# Design review: a nanobody against a Propionibacteriales DUF4258 domain-containing protein

Target sequence: MGPAIYLGLVIADPSVVAKLHEKHTITLEQVREAIQWPAKARTAEETHPEHGWRVVAIGTAACGDTVLATLLPVPTWAGTAADTWVVLTARWVR

Starting nanobody (VHH): EVQLVESGGGVVQPGGSLRLSCVASRISISNSPMAWYRQTPGNQRDWLATIISGGLTKYADSVKGRFTVSRDNAKNTVYLQMNSLRPEDTALYYCRDELRDYWGQGTLVTVSS

The site on the DUF4258 protein ran from helical K19, across a strand surface bearing L72, P73 and V86, to the E50 loop on one hand and the P75 and W77 loop on the other. The starting binder met it with all three CDRs and with framework residues Y37, Q44 and W47, the last lying against target T47, H51, G52 and W53. Numbering is sequential along each chain and follows no antibody scheme.

All structures here were computer models, and all effects on binding were calculated from them, not measured.

## Step 1: K58F

K58F was predicted to impair binding. In CDR2, K58 had rested against target W53, and the phenylalanine variant could not be placed with confidence. Lysine can lay its flexible chain along an indole while keeping its charge in water, which a rigid ring may have been unable to imitate.

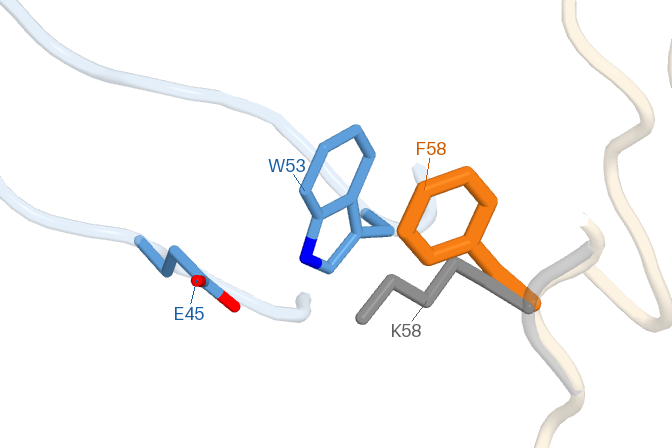
K58F laid onto the earlier pose near target E45 and W53, with the old side chain gray, the new one orange and target residues blue. Throughout, dashed lines are the polar contacts of just the one model drawn; a bond that most other predictions lack is treated as absent in the text.

## Step 2: P33T+S53N+R100M

The calculation disfavored P33T+S53N+R100M. Binder P33 in CDR1 had leaned on target L72, S53 in CDR2 on P75, and R100 in CDR3 had grazed D13 and S15. No reliable complex emerged. Losing proline's rigidity or arginine's charge could have mattered, but the changes were not separable.

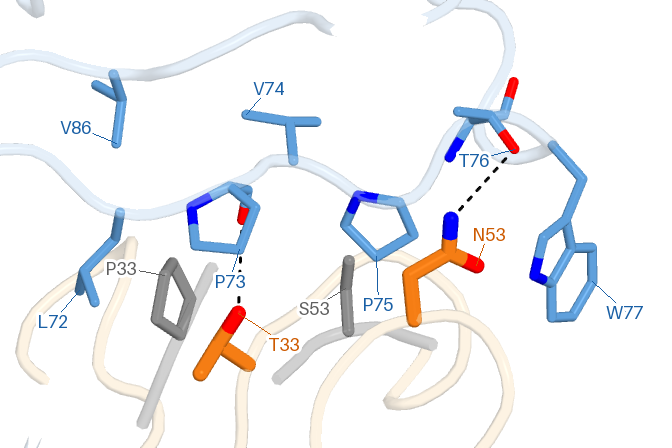
P33T and S53N, with target L72, the P73 to W77 stretch and V86.

## Step 3: S53I

With S53I, the nanobody was predicted to bind more weakly. The serine had sat against target P75, and isoleucine left the pose uncertain. A hydrophobic group might seem a natural partner for proline, but this branched one may have fitted poorly.

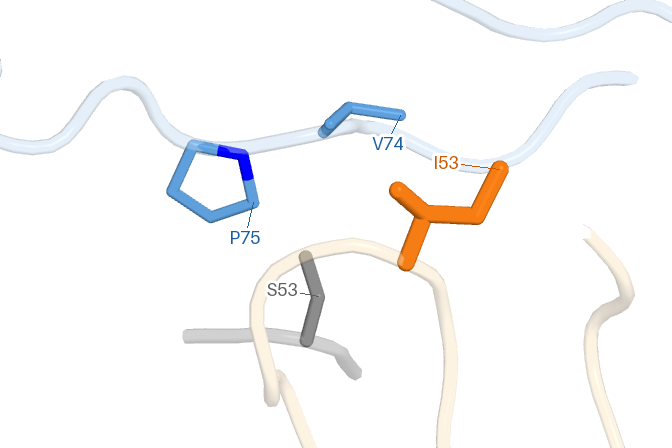
S53I beside target V74 and P75.

## Step 4: E98Q

E98Q was predicted to be harmful. This CDR3 glutamate had formed a salt bridge with target R54 and lain against L72. Glutamine kept the shape without the charge and gave no dependable pose, suggesting that the carboxylate helped. The starting design remained the running best.

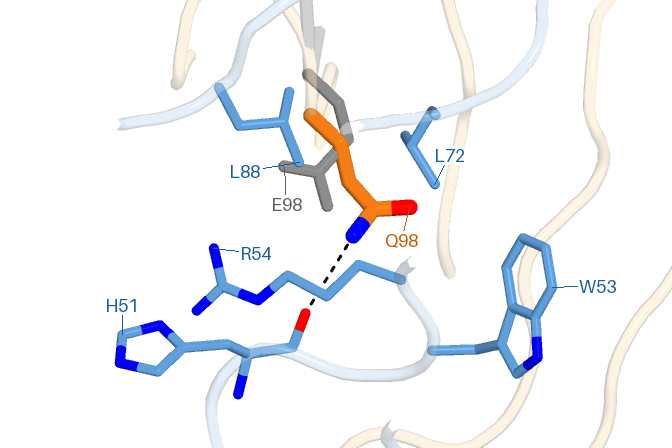
E98Q among target H51, W53, R54, L72 and L88.

## Step 5: G54L

G54L was predicted to improve binding greatly and became the running best. Binder G54 in CDR2 had only brushed target P75, and the leucine made no consistent target contact, while binder P33 gained packing against P75. The contacts did not explain so large a gain. Replacing flexible glycine may have steadied CDR2 and helped seat the neighboring CDR1.

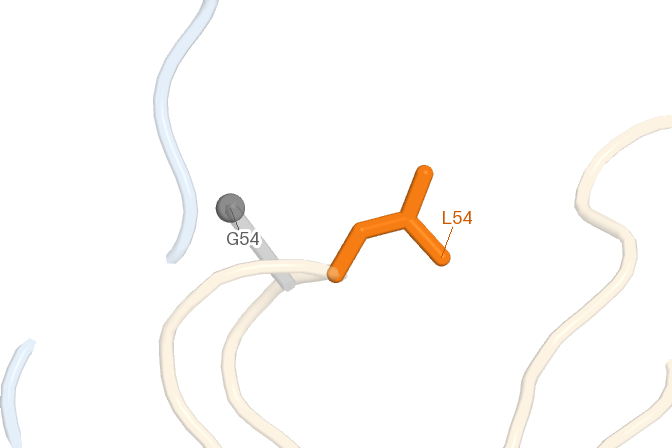
G54L, with the old binder laid onto the new pose and no target residue close enough to draw.

## Step 6: N31L+S32K+D101N

N31L+S32K+D101N was strongly disfavored by the calculation. In the running best, binder N31 had skimmed target V74 and P75, S32 had skimmed P75, and D101 in CDR3 had formed a salt bridge with K19. The variant had no trustworthy placement. It both enlarged the CDR1 side chains and neutralized the partner of K19, and either could have been costly.

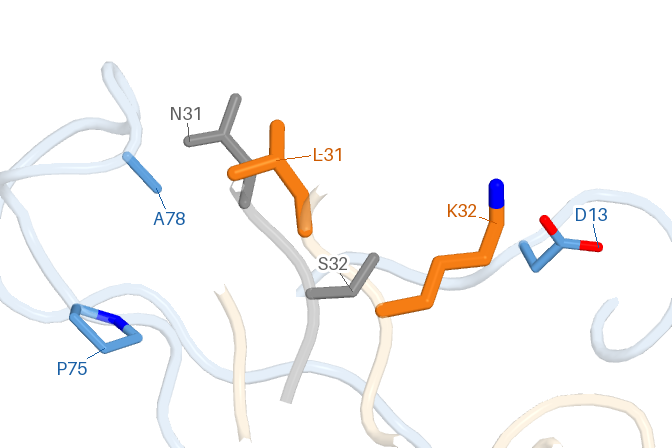
N31L and S32K, with target D13, P75 and A78.

## Step 7: L99Q

L99Q was predicted to weaken binding severely. Binder L99 in CDR3 had made a hydrophobic contact with target V86, and the glutamine variant did not settle into a confident pose. In this background, a polar amide may have been a poor exchange for that contact.

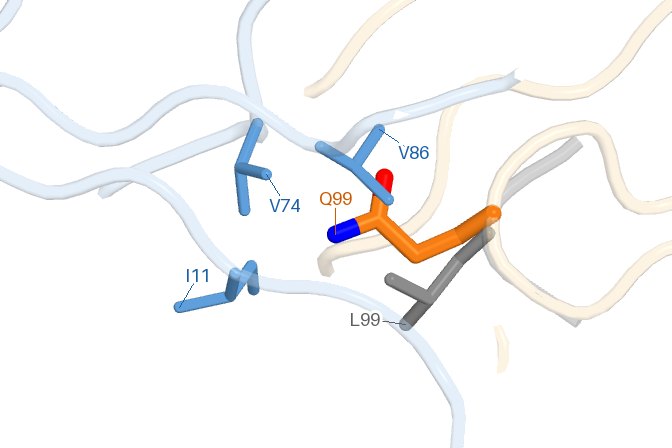
L99Q laid onto the earlier pose, near target I11, V74 and V86.

## Step 8: E98L

E98L was predicted to impair binding. Glutamate and leucine both lay against target L72, and the glutamate's earlier salt bridge was already absent from the running best. Binder I52 gained contact with target W53, but binder Y37 lost its hydrogen bond to the H51 backbone. An apparently unfavorable proximity between binder R96 and target R54 also disappeared. As with glutamine, removing the acid was costly, perhaps because it offset those positive charges.

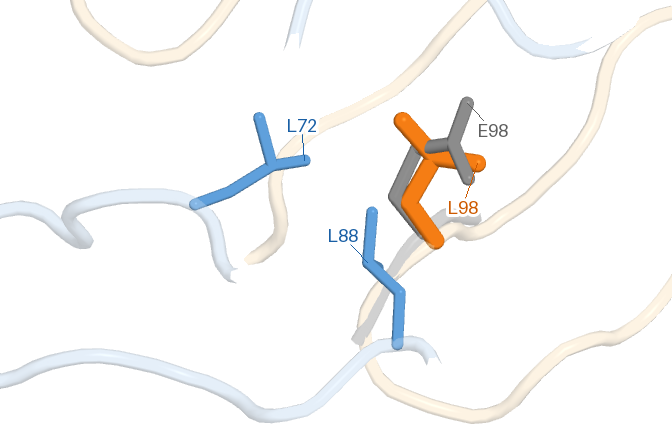
E98L beside target L72 and L88.

## Step 9: S32G

The S32G variant was predicted to bind more weakly. The CDR1 serine had made marginal contact with target P75, and glycine made none that persisted. Binder I52 picked up target W53 and binder S53 picked up P75, but P33 lost its hold on P75. Serine may therefore have served mainly to shape the loop.

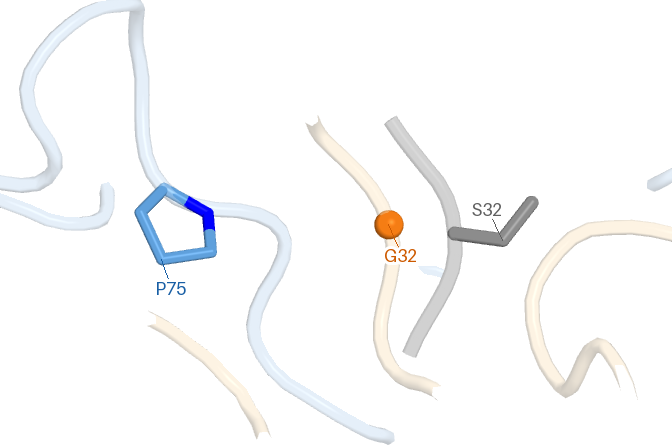
S32G next to target P75.

## Step 10: S30N+N31S+D101E

S30N+N31S+D101E was predicted to be helpful and was carried forward with G54L. Where binder S30 had only grazed target P75, N30 lay against W77 and made a backbone hydrogen bond to it. Position 31 stayed in light contact with V74 and P75. E101 kept the salt bridge to target K19 and, with its extra methylene, also reached V16. Both ends of the interface gained contacts, though no single change could be credited.

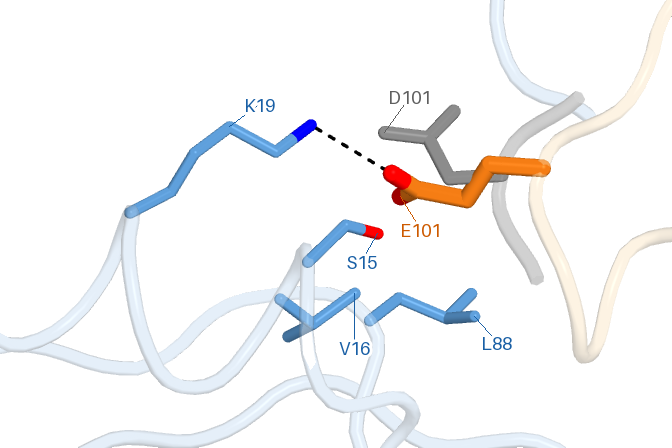
D101E with target S15, V16, K19 and L88.

## Step 11: S31D

The calculation disfavored S31D. Aspartate brushed target V74 and P75 just as serine had, so the contacts offered no explanation. One possibility was the cost of holding a charge beside nonpolar residues without a partner.

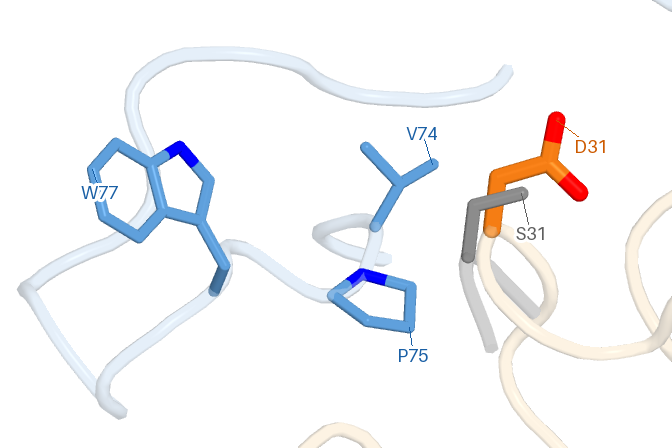
S31D near target V74, P75 and W77.

## Step 12: R100N

R100N was predicted to be very harmful. Binder R100 had made only glancing contact with target D13 and S15, yet the asparagine variant could not be docked reliably. A long, positive side chain may have attracted D13 even without a steady salt bridge.

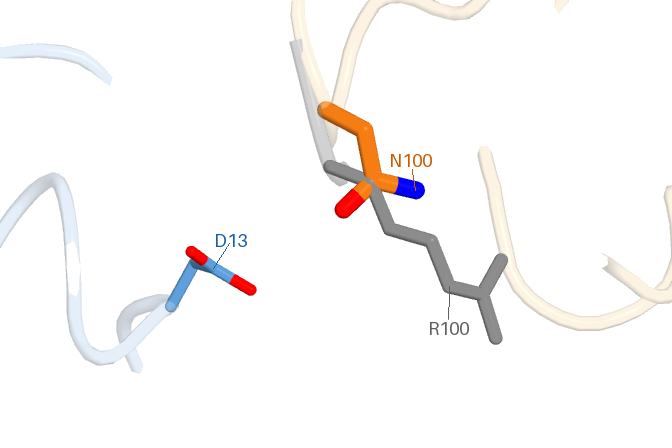
R100N beside target D13.

## Step 13: L99Q

L99Q, now made in the design carrying S30N+N31S+D101E, was predicted to improve binding and joined the running best. Here the leucine had been only loosely in touch with target I11, D13 and V86. Glutamine settled against V86, binder P33 also reached V86, and R100 closed onto D13.

The same change had been strongly disfavored in step 7, when leucine was well seated on V86. The intervening changes may have shifted CDR3 enough that leucine contributed little and a flexible, polar side chain fitted better.

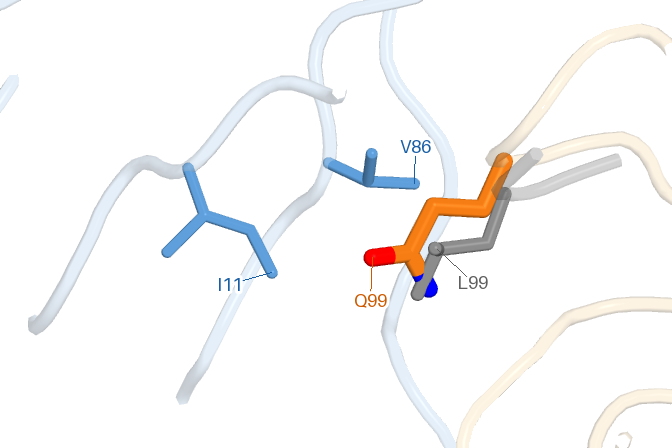
L99Q with target I11 and V86.

## Step 14: S32T

S32T was predicted to impair binding sharply. Threonine grazed target P75 as serine had, and binder I52 gained contact with target W53. However, binder N30 lost its packing with W77, Q44 its hydrogen bond to E50, and E101 its contact with V16. Such scattered losses suggested that the added methyl group shifted the whole binder. With glycine also disfavored, this position appeared to need serine's particular size and shape.

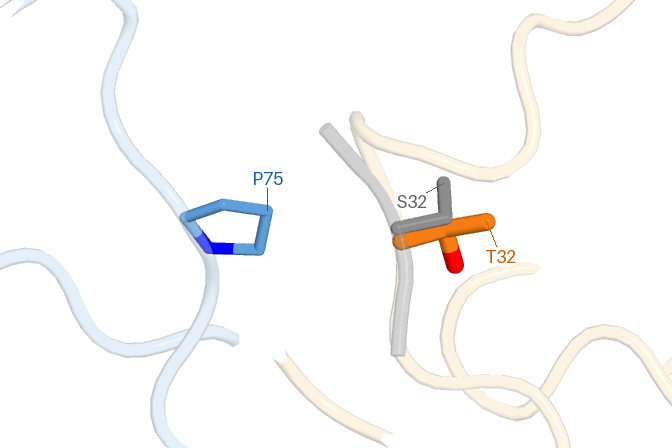
S32T next to target P75.

## Step 15: I52Q+E98S+R100K

The nanobody with I52Q+E98S+R100K was predicted to bind far more weakly. Binder I52 had covered target P73 and P75, E98 had lain against L72, and R100 against D13. No credible pose remained. The variant gave up a hydrophobic partner for the prolines, the acid at 98 and the guanidinium at 100, so their individual costs were unknown.

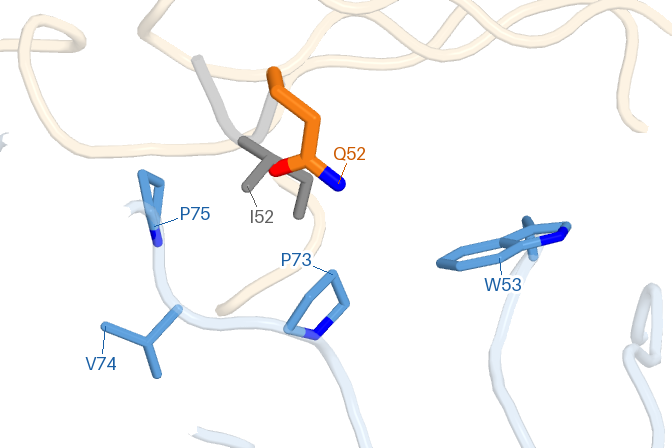
I52Q with target W53, P73, V74 and P75.

## Step 16: N30D+L54F+Q99Y

N30D+L54F+Q99Y was heavily disfavored by the calculation. Binder N30 had rested on target W77 and Q99 on V86, while L54 had no lasting target contact. The variant's position was unresolved. A charge beside the indole, a ring crowding V86 or a disturbed CDR2 could each have contributed.

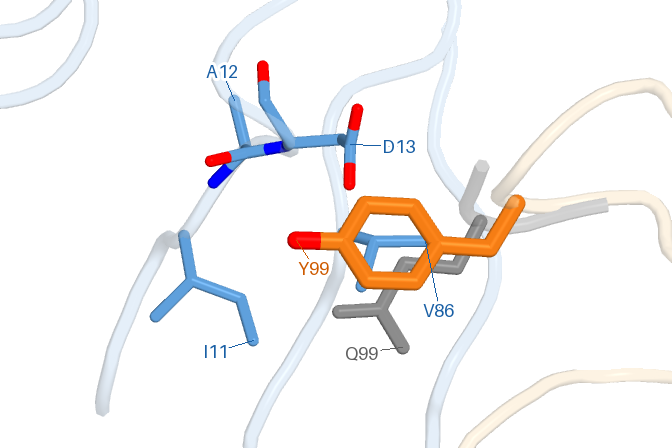
Q99Y near target I11, A12, D13 and V86.

## Step 17: N30P

N30P was predicted to be harmful. Proline lay against target W77 as asparagine had, so no lost packing accounted for the result. Its ring restricts the backbone and removes the amide hydrogen, which may have suited this part of CDR1 poorly.

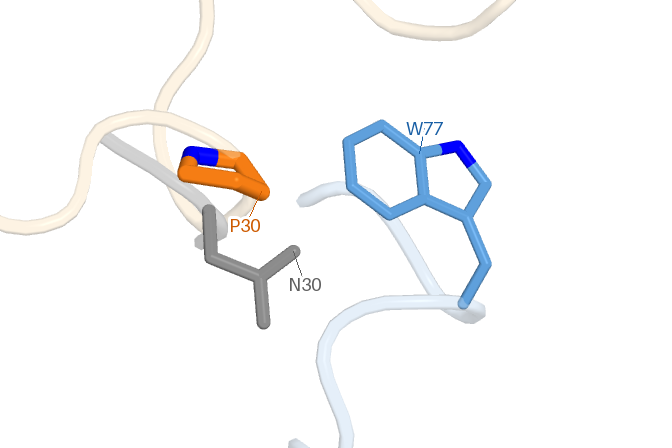
N30P against target W77.

## Step 18: S53N

S53N was predicted to be harmless, with essentially no change, and was not carried forward. By now binder S53 had no consistent target contact, and asparagine merely brushed P75. This position seemed to tolerate a modest polar side chain, whereas isoleucine had been disfavored in the starting design.

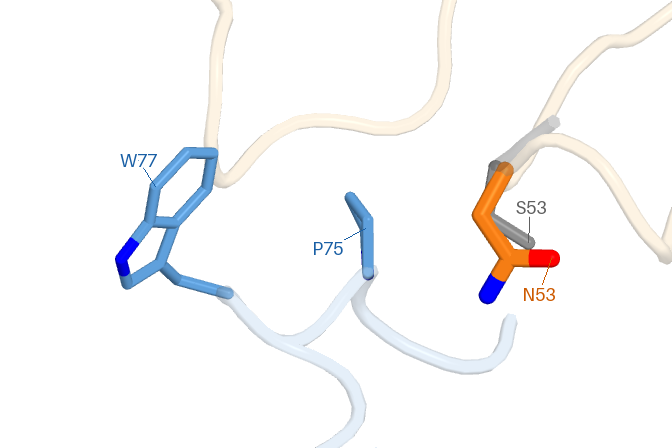
S53N near target P75 and W77.

## Step 19: S31R

S31R was predicted to impair binding greatly. Serine had skimmed target V74 and P75, whereas arginine reached A78, lying against it and hydrogen bonding to its backbone. Binder Q99 also gained contact with target D13, and R100 formed a salt bridge with it. However, N30 lost its packing with W77 and E101 with V16. S32T had lost those same contacts, suggesting that they mattered more than the new ones.

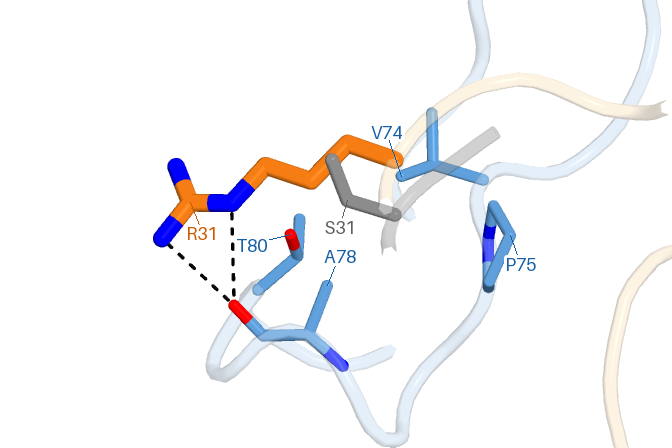
S31R with target V74, P75, A78 and T80.

## The resulting design

The best design overall came from step 13 and carried S30N+N31S+G54L+L99Q+D101E. It was predicted to bind far more tightly than the start, and its modelled interface was confident.

Final sequence: EVQLVESGGGVVQPGGSLRLSCVASRISINSSPMAWYRQTPGNQRDWLATIISLGLTKYADSVKGRFTVSRDNAKNTVYLQMNSLRPEDTALYYCRDEQREYWGQGTLVTVSS

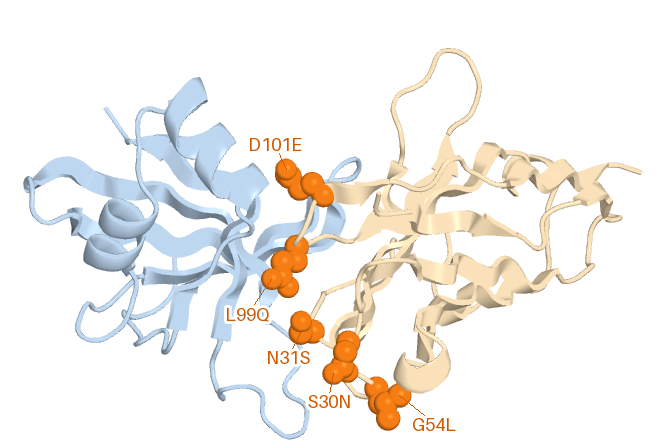
The whole final complex, with the target pale blue, the binder pale orange and side chains that differ from the start as orange spheres.

## What this target wants from a binder

The predictions favored a nonpolar center, with binder P33 against target L72, P75 and V86 and binder I52 over P73 and P75. Framework W47 lay against target T47, H51, G52 and W53 and made a backbone hydrogen bond with P49, while binder Q44 hydrogen bonded to E50. Neither framework residue was varied. Lysine was preferred to phenylalanine at binder 58, beside target W53.

In CDR3, the calculations favored long, polar side chains: glutamate at 98 against target L72, arginine at 100 toward D13, and glutamate at 101 reaching both V16 and K19. Glutamine at 99 suited V86 only after S30N+N31S+D101E, so that choice depended on its background.

In CDR1, the favored arrangement was asparagine at 30 against target W77, followed by serines at 31 and 32. In CDR2, it was serine or asparagine at 53 and leucine in place of glycine at 54, despite that leucine's lack of direct contact.

The predictions argued against proline at binder 30, charge at 31, glycine or threonine at 32, isoleucine at 53, a neutral residue at 98 and asparagine at 100. They also favored preserving the contacts with target W77 and V16 over adding new ones at their expense.